Side-chain changes in a minibinder against an RNA pseudouridylate synthase

The target was an RNA pseudouridylate synthase from Coriobacteriales.

Target sequence: MSKTQAFHVVSDGEQLCFMPTREMLAGQLLAAAGISKRQTQRIFVNGRLRLAEQVLHPEDMLSAWEEVKLQLAVRPVQCLDPSAAKGFSLLAADAFFLSVDKPAGILVHGDGTGAPNLSERVAEYLCTQGYAGRPQAIQRLDVATTGLVIFSLTEEFQPAFDALVASNALRKRYLAVVAGDFPSCIHQIDAAIGRDRHNAHRMRIHSHGKEAHTRVCVLQRCKGLSLLELELLSGRRHQIRVHLASVGFPLLGDSLYGGVPHPDGLMLHAWREEFEHPVTQQHIKLETAFPKRFAKLGFTAS

Starting binder sequence: GFSEEEVRRMREETLRFIEEITRLYNELERKFGPPSRFTRELLENFLFLAEKALEDADYFEEYKEFYNYFKKYLERELAR

The predicted pose of the binder on its target:
């Protein structure tokens, strides 16, 4: 039995072109592309799906390898100049998503105070590149945490990208530095997490909290420090920070959870993310550069 | 599954398809200059699927169908 994608997709810079791999209804094509029922209705009502000059309806039958054009609400992103990005680093992009390396000290989303945030920086950058849409982050990092953040670029495919997070299909790996010799026998931390009733800014281990699961391994040891790789199997607020503190090894620079202060801040970095692209079905592997503050501590990329 | 001989033949055909597409693509670029974004993205998808087919023979039929489509596309573009 052959393995077959339901379609292939390309962009001509103006529209998306879908080629079904087998006979299917036009409505089935959009569903296979991960487009919500609401967006599907809007696409058909507005005549935005066409085969040549024919406006398609949900019940129209498509033959294999017909070139079906979808007009997005906003023109697809064009060629991006990474050197024009300010206050973050561009890592990867296609017509559907953009990934960046977030610096420390800013929120992913605004908090209503008017303080700078990553989403605004990315939106400004994309505007300078001729993109008229609004990027939507599919994940968040703590203010002091650095590293990978993914933005969905099109409203039609936003639900498909949000589903990566909701289904835990986005495999996330972090780098962290702790003081001391982290025990190699600790491979996973599974303690539930809830709010700290004595400090609204903190989370704590809590038997009635939400399930939280963090895999841990030691990558390197140097001068009384341990470099760890962590894989999140859940995404609770402050999860890595709380879990590492709970086993006696708070992050270096994490004053909130009892870590030794450090002038370069919190030693936590979202390093690698992997997923199957929800539209193209290609395997996506994203990786940041090794953090300079970790290199200053004597650790190396491997 | 597929026999070792069948897998070997599929691998040989996959490599031949890459050679033929590359030849047509280069000829198109030579005649008309840099290919359109549409054509470049077709090539990217084709090469990605070729890698899958070399790794897992279950992808070979889809890859062959894509090859047939893309070859006809390139021939149409060359005939302009």
């Amino acid at each position: 039995m052959s393995k077959t994608q339901a379609f292939h997709v390309v962009s001509d810079g103006e529209q998306l072109c879908f080629m079904p791999t087998r006979e299917m209804l036009a409505g089935q094509l959009l569903a296979a592309a991960g487009i919500s029922k609401r967006q599907t209705q809007r696409i058909f009502v507005n005549g935005r799906l066409r085969l040549a000059e024919q406006v398609l309806h949900p019940e129209d039958m498509l033959s294999a390898w017909e070139e079906v054009k979808l007009q997005l609400a906003v023109r697809p992103v064009q060629c991006l100049d990474p050197s024009a990005a300010k206050g973050f680093s561009l890592l990867a992009a296609d017509a559907f998503f953009l990934s960046v390396d977030k610096p420390a000290g800013i929120l992913v989303h605004g908090d209503g105070t008017g303080a700078p945030n990553l989403s605004e920086r990315v939106a400004e950058y994309l505007c300078t590149q001729g993109y008229a849409g609004r990027p939507q982050a599919i994940q968040r990092l703590d203010v002091a945490t650095t590293g990978l953040v993914i933005f969905s670029l099109t409203e039609e495919f936003q639900p498909a990208f949000d589903a990566l997070v909701a289904s835990n299909a986005l495999r996330k790996r972090y780098l962290a530095v702790v003081a001391g010799d982290f025990p190699s026998c600790i491979h996973q931390i599974d303690a539930a997490i809830g709010r700290d009733r004595h400090n609204a800014h903190r989370m704590r281990i809590h038997s009635h909290g939400k399930e939280a699961h963090t895999r841990v391994c030691v990558l390197q040891r140097c001068k009384g420090l341990s470099l760890l790789e962590l894989e999140l199997l859940s995404g609770r607020r402050h999860q890595i920070r709380v879990h590492l503190a709970s086993v006696g090894f708070p992050l270096l620079g994490d004053s909130l959870y009892g870590g030794v202060p450090h002038p370069d801040g919190l030693m936590l970095h979202a390093w690698r993310e992997e997923f199957e692209h929800p539209v193209t079905q290609q395997h996506i592997k994203l990786e940041t550069a090794f953090p300079k503050r970790f290199a200053k501590l004597g650790f190396t990329a491997s | 599954g597929f026999s070792e001989e069948e897998v070997r033949r599929m691998r040989e055909e996959t490599l031949r398809f890459i050679e033929e597409i590359t030849r047509l693509y280069n000829e198109l670029e030579r005649k008309f200059g840099p290919p359109s974004r549409f054509t470049r993205e077709l090539l990217e998808n084709f090469l990605f699927l070729a890698e899958k087919a070399l790794e897992d023979a279950d992808y070979f039929e889809e890859y062959k169908e894509f090859y047939n489509y893309f070859k006809k596309y390139l021939e149409r573009e060359l005939a302009r």

All structures and outcomes were computed rather than measured, with each effect judged by comparing predicted interfaces.

1. The first mutant changed binder leucine 42 to isoleucine, and its complex with the target was predicted to be looser than that of the starting design. Leu42, on helix 2, had rested against target Val10, whereas the mutant could not be placed on the target with confidence. Isoleucine is just as hydrophobic but branches closer to the backbone, so shape or helix preference probably mattered. The starting design remained the current lead.

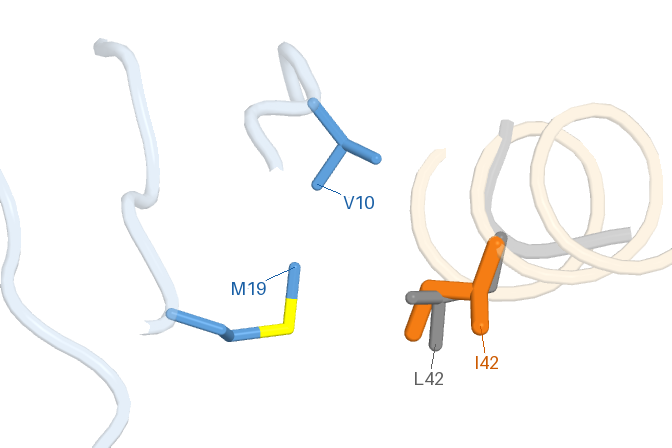
Leucine 42 to isoleucine, with the old side chain in gray, the new one in orange, and target Val10 and Met19 in blue. Each close-up shows one of several predicted models, with close polar atoms joined by dashes; a bond that most other predictions lack is treated as absent in the text.

2. Changing leucine 42 to proline gave far worse predicted binding than the current lead. No reliable binding position emerged to preserve the contact with target Val10. Proline lacks the backbone NH that a helix uses for hydrogen bonding, so it may have distorted helix 2 as well as removing leucine's packing. Leu42 was kept.

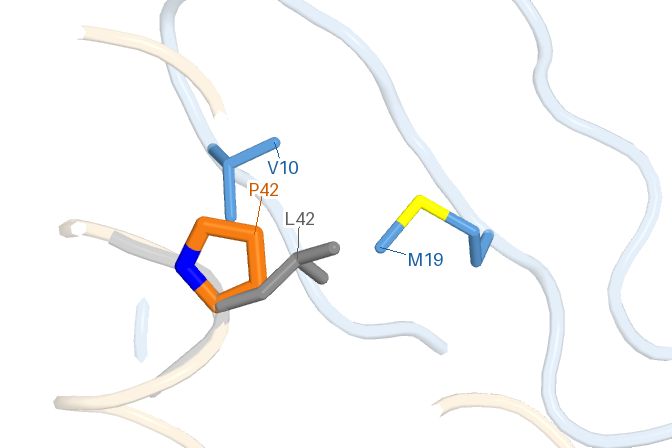
Leucine 42 to proline, overlaid on the earlier design's pose, beside target Val10 and Met19.

3. With arginine 37 changed to glutamine and phenylalanine 38 to lysine, both on helix 2, modelled binding was better. Arg37 had lain against target Asp12 and Gly13 and hydrogen-bonded to target Gln78; Gln37 touched target Ser11 instead. Phe38 had covered target Val10, Asp12 and Cys17, while Lys38 kept the latter two contacts and added a salt bridge to target Glu67. Lysine can pack with its carbon chain and pair charges with its tip, which plausibly suited this patch, although neither change was tested alone. Both were carried forward in the current lead.

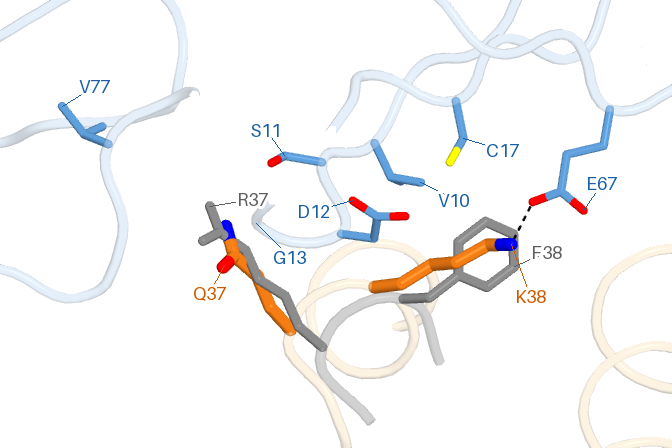
Arginine 37 to glutamine and phenylalanine 38 to lysine, among target Val10, Ser11, Asp12, Gly13, Cys17 and Glu67.

4. Judged against the current lead, the mutant changing glutamate 41 to serine was expected to hold the target far more loosely. From helix 2, Glu41 had packed against target Val10 and Ser11 and hydrogen-bonded to the Ser11 backbone. The mutant's placement was uncertain. Serine can also form hydrogen bonds, but was probably too short to span the same gap. The change was dropped.

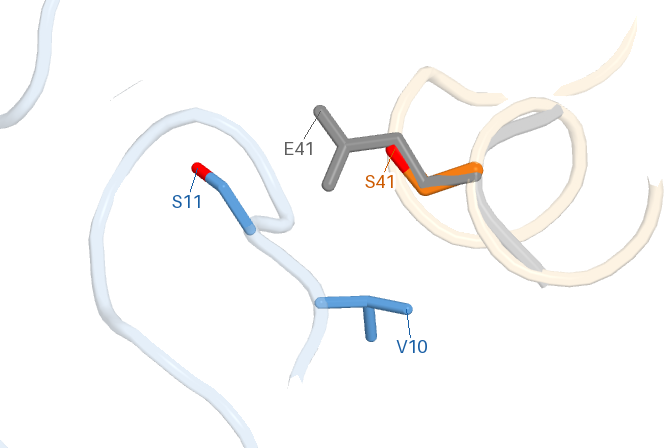
Glutamate 41 to serine, superimposed on the earlier pose, with target Val10 and Ser11.

5. The complex formed after changing glutamate 41 to aspartate and leucine 42 to glutamate was predicted to be far looser than with the current lead. Both original residues had touched target Val10, with Glu41 also bonding to target Ser11, and no dependable arrangement replaced these contacts. Aspartate kept the charge but shortened the reach, while glutamate at 42 put a charge where leucine had met a hydrophobic side chain. Either could have been responsible, and neither was kept.

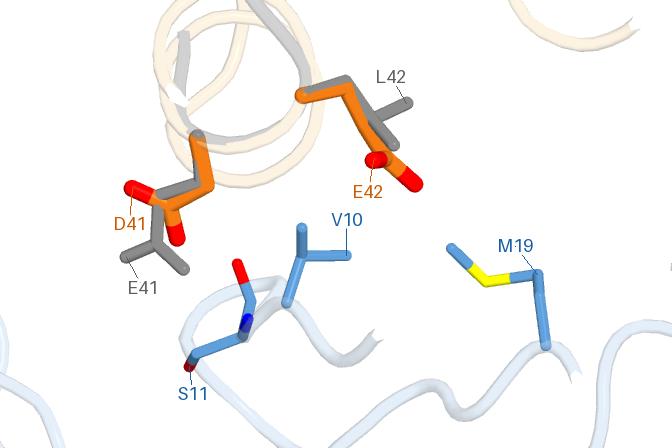
Glutamate 41 to aspartate and leucine 42 to glutamate, overlaid on the earlier pose, near target Val10, Ser11 and Met19.

6. Changing asparagine 45 to tyrosine came out far worse than the current lead in the prediction. Asn45, on helix 2, had hydrogen-bonded to the backbone of target Val9 and to target Gln282, both in strands. The mutant had no convincing bound position. A bulky ring probably could not reproduce the bonds of the compact amide, and Asn45 stayed.

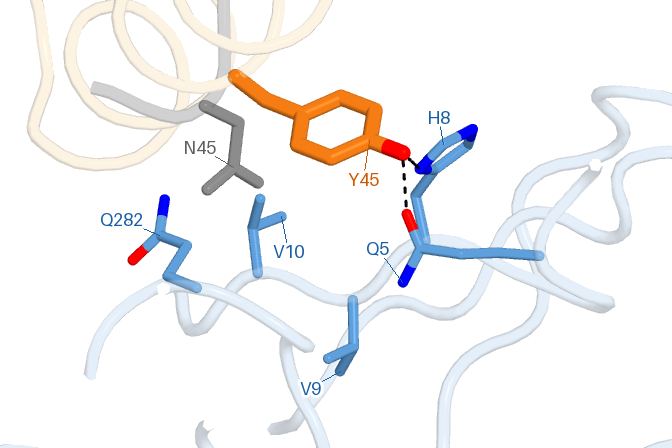
Asparagine 45 to tyrosine, with target Gln5, His8, Val9, Val10 and Gln282.

7. Under the change of binder tyrosine 69 to leucine, computed binding was far worse. Tyr69, on helix 3, had lain against target Met19 and Trp65, but the leucine mutant could not be positioned reliably. Methionine and tryptophan both pack well with aromatic rings, which suggested that hydrophobicity alone was not enough here. The current lead was unchanged.

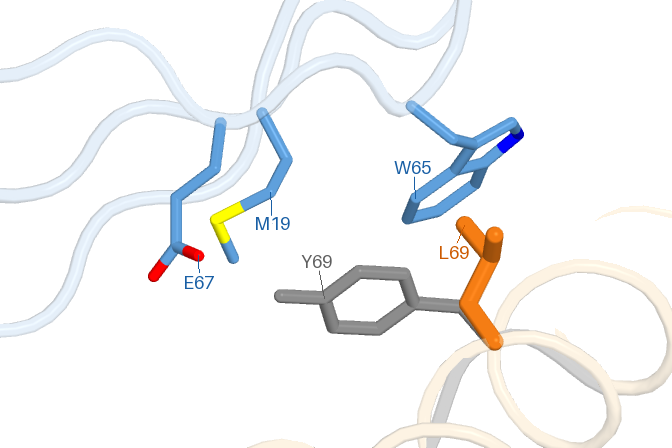
Tyrosine 69 to leucine, superimposed on the earlier pose, beside target Met19, Trp65 and Glu67.

8. Compared with the current lead, a mutant changing glutamate 41 to lysine and lysine 52 to alanine had a far looser predicted hold. Its bound arrangement was unresolved. Lys52, also on helix 2, had made no lasting target contact, so suspicion fell on position 41, where lysine could not accept a hydrogen bond from the target's Ser11 backbone. An effect of Ala52 could not be excluded, and both changes were discarded.

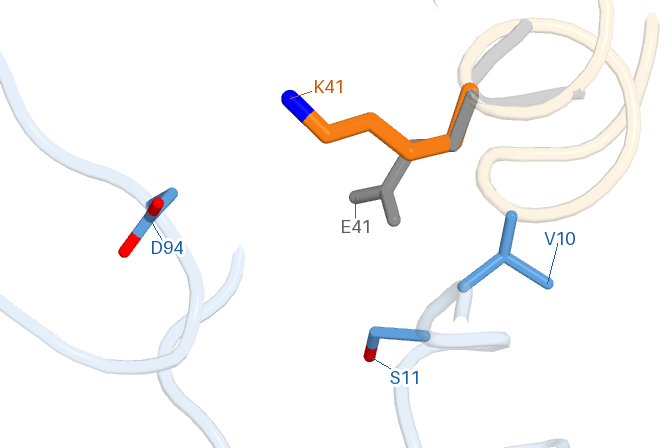
Glutamate 41 to lysine, overlaid on the earlier pose, with target Val10, Ser11 and Asp94.

9. The binder with glutamine 37 changed to proline was modelled as forming a far looser complex than the current lead. Gln37 had touched target Ser11, while the mutant gave no trustworthy contacts to compare. Since both arginine and glutamine had been accommodated here, proline's constrained backbone or lack of an extended side chain was a plausible cause. Gln37 was retained.

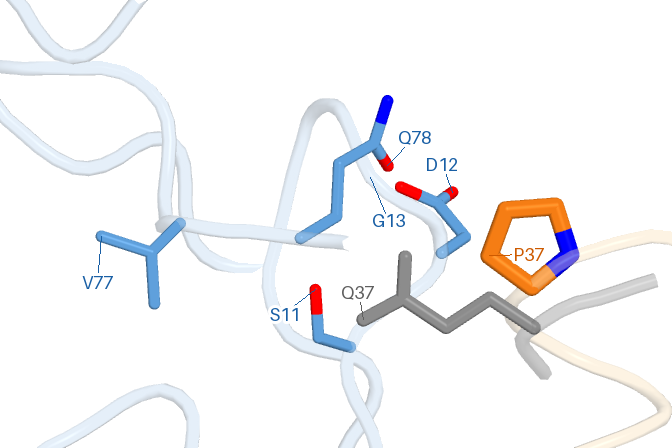
Glutamine 37 to proline, near target Ser11, Asp12, Gly13, Val77 and Gln78.

10. Changing asparagine 45 to aspartate together with tyrosine 69 to histidine left predicted binding far worse than in the current lead. Asp45 kept the hydrogen bond to target Gln282 but lost the one to the target's Val9 backbone, perhaps because aspartate lacks asparagine's NH2 donor. The smaller His69 still met target Trp65 but no longer reached target Met19. Each position thus gave up a contact, and their shares of the damage could not be separated. Neither change went forward.

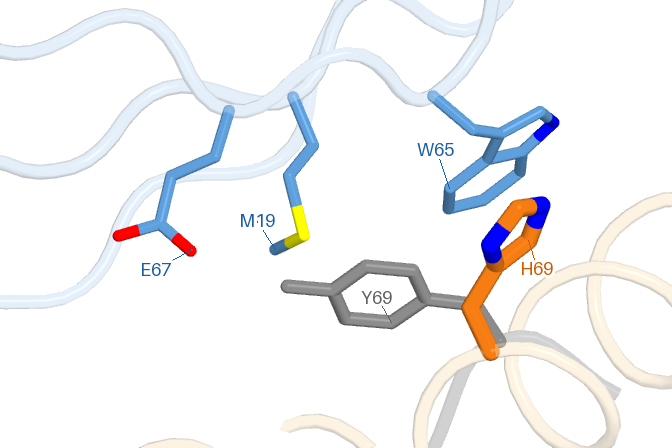
Tyrosine 69 to histidine, with target Met19, Trp65 and Glu67.

11. With glutamate 41 changed to leucine and glutamate 65 to phenylalanine, binding was expected to be far worse. Binder Glu65, on helix 3, had formed a salt bridge with target Lys3 and leaned on target Trp65. The mutant's position on the target was uncertain, but neither nonpolar side chain could have supplied the old polar link, whether to target Ser11 from position 41 or to Lys3 from position 65. The pairing left the cause open, and the current lead stood.

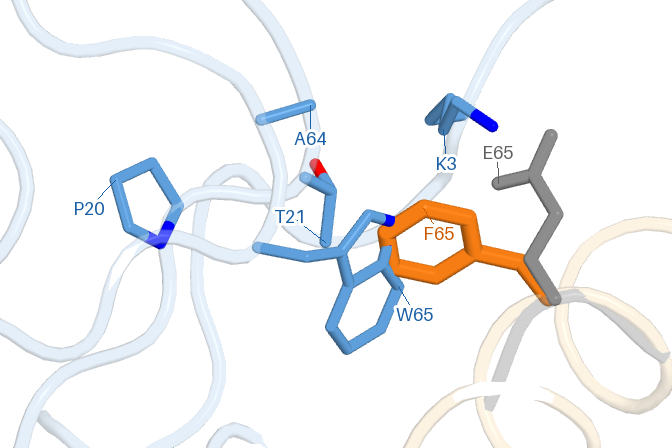
Glutamate 65 to phenylalanine, superimposed on the earlier pose, among target Lys3, Pro20, Thr21, Ala64 and Trp65.

12. Judged against the current lead, the glutamate 41 to tyrosine mutant had a looser modelled hold. Tyr41 still packed against target Val10 and Ser11 but lost the hydrogen bond to the Ser11 backbone. Binder Gln37 gained a bond to the backbone of target Gly13, which apparently did not make up the difference. The preserved packing may explain why tyrosine cost less than serine had. Glu41 stayed.

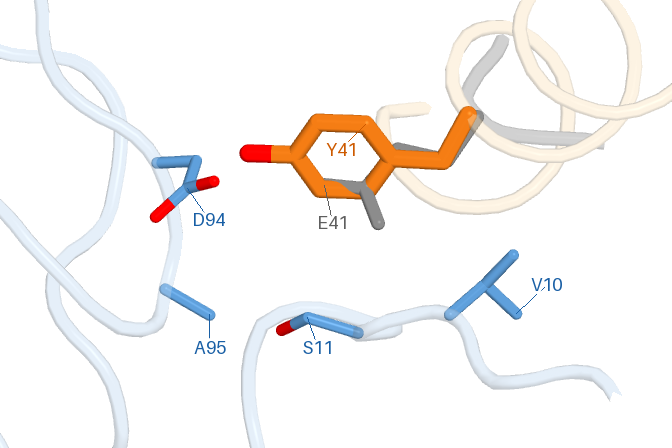
Glutamate 41 to tyrosine, beside target Val10, Ser11, Asp94 and Ala95.

13. The complex formed after changing binder glutamate 65 to glycine was predicted to be tighter than with the current lead. Gly65 gave up the salt bridge to target Lys3 and only grazed target Trp65, but binder Asp58 now formed its own salt bridge with Lys3. Removing the glutamate may have freed that lysine for a better-placed partner. This explanation was tentative, since glycine offers little packing and usually destabilizes a helix. The mutant became the current lead.

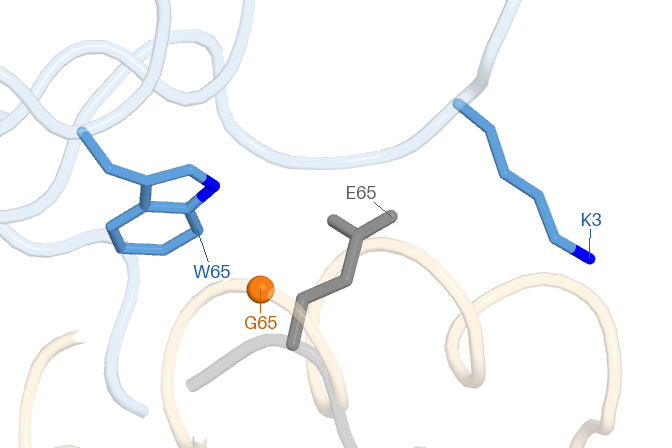
Glutamate 65 to glycine, with target Lys3 and Trp65.

14. Changing lysine 38 to tryptophan and tyrosine 69 to histidine gave far worse computed binding than the current lead. Lys38 had touched target Asp12 and Cys17 and paired with target Glu67, despite the like charge of target Lys69 nearby. Binder Tyr69 had packed against target Met19 and Trp65 and, in this lead, also hydrogen-bonded to Glu67. No reliable complex emerged for the mutant. Lost charge or added bulk at 38, or the smaller ring at 69, could each have contributed. Both changes were dropped.

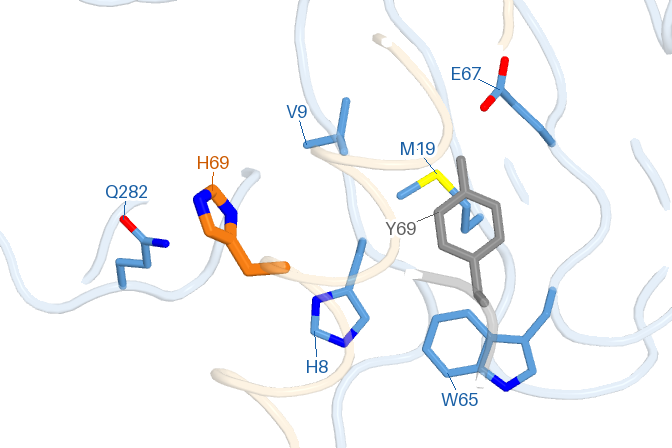
Tyrosine 69 to histidine, overlaid on the earlier pose, with target His8, Val9, Met19, Trp65, Glu67 and Gln282.

15. Under the change of tyrosine 63 to isoleucine, predicted binding was better than with the current lead. Neither residue at this helix 3 position made a persistent contact with the target, so the contacts did not explain the gain. The change was kept.

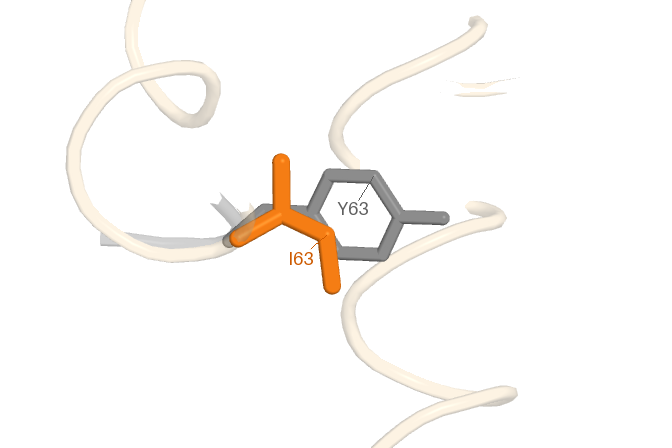
Tyrosine 63 to isoleucine, with no target residue near enough to be drawn.

The best design overall was mutant 15, which combined arginine 37 to glutamine, phenylalanine 38 to lysine, tyrosine 63 to isoleucine and glutamate 65 to glycine. It was predicted to bind far better than the starting design, and its interface was modelled with confidence.

Final binder sequence: GFSEEEVRRMREETLRFIEEITRLYNELERKFGPPSQKTRELLENFLFLAEKALEDADYFEEIKGFYNYFKKYLERELAR

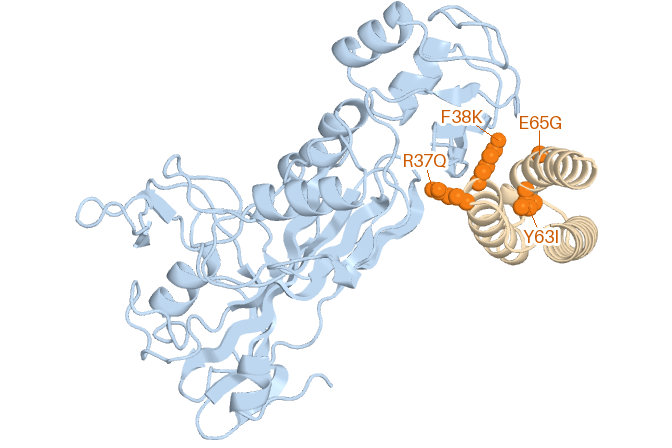
The whole final complex, with the target in pale blue, the binder in pale orange and the side chains that differ from the start as orange spheres.

The predictions favored a binder whose helix 2 met the target's Val9 to Asp12 stretch with both packing and backbone hydrogen bonds. That meant a long acceptor, glutamate, at 41 for the target's Ser11 backbone, leucine at 42 against target Val10, and a small amide at 45 linking target Val9 and Gln282. Lysine at 38, paired with target Glu67, was favored in combination with glutamine at 37.

On helix 3, the predictions favored tyrosine at 69 against target Met19, Trp65 and Glu67, along with glycine at 65 and isoleucine at 63, which made little or no target contact. Binder Asp56, Asp58 and Tyr59 gathered around target Lys3, binder Glu62 hydrogen-bonded to target His8, binder Phe66 covered target His8 and Trp65, and binder Phe48 met target Gln282. These acidic and aromatic residues were never varied, so their requirements remained untested.

The predictions argued against proline at 37 or 42, isoleucine at 42, a bulky ring at 45 and smaller side chains at 69. They also disfavored every mutant that replaced Glu41, including one that preserved its packing but lost its hydrogen bond.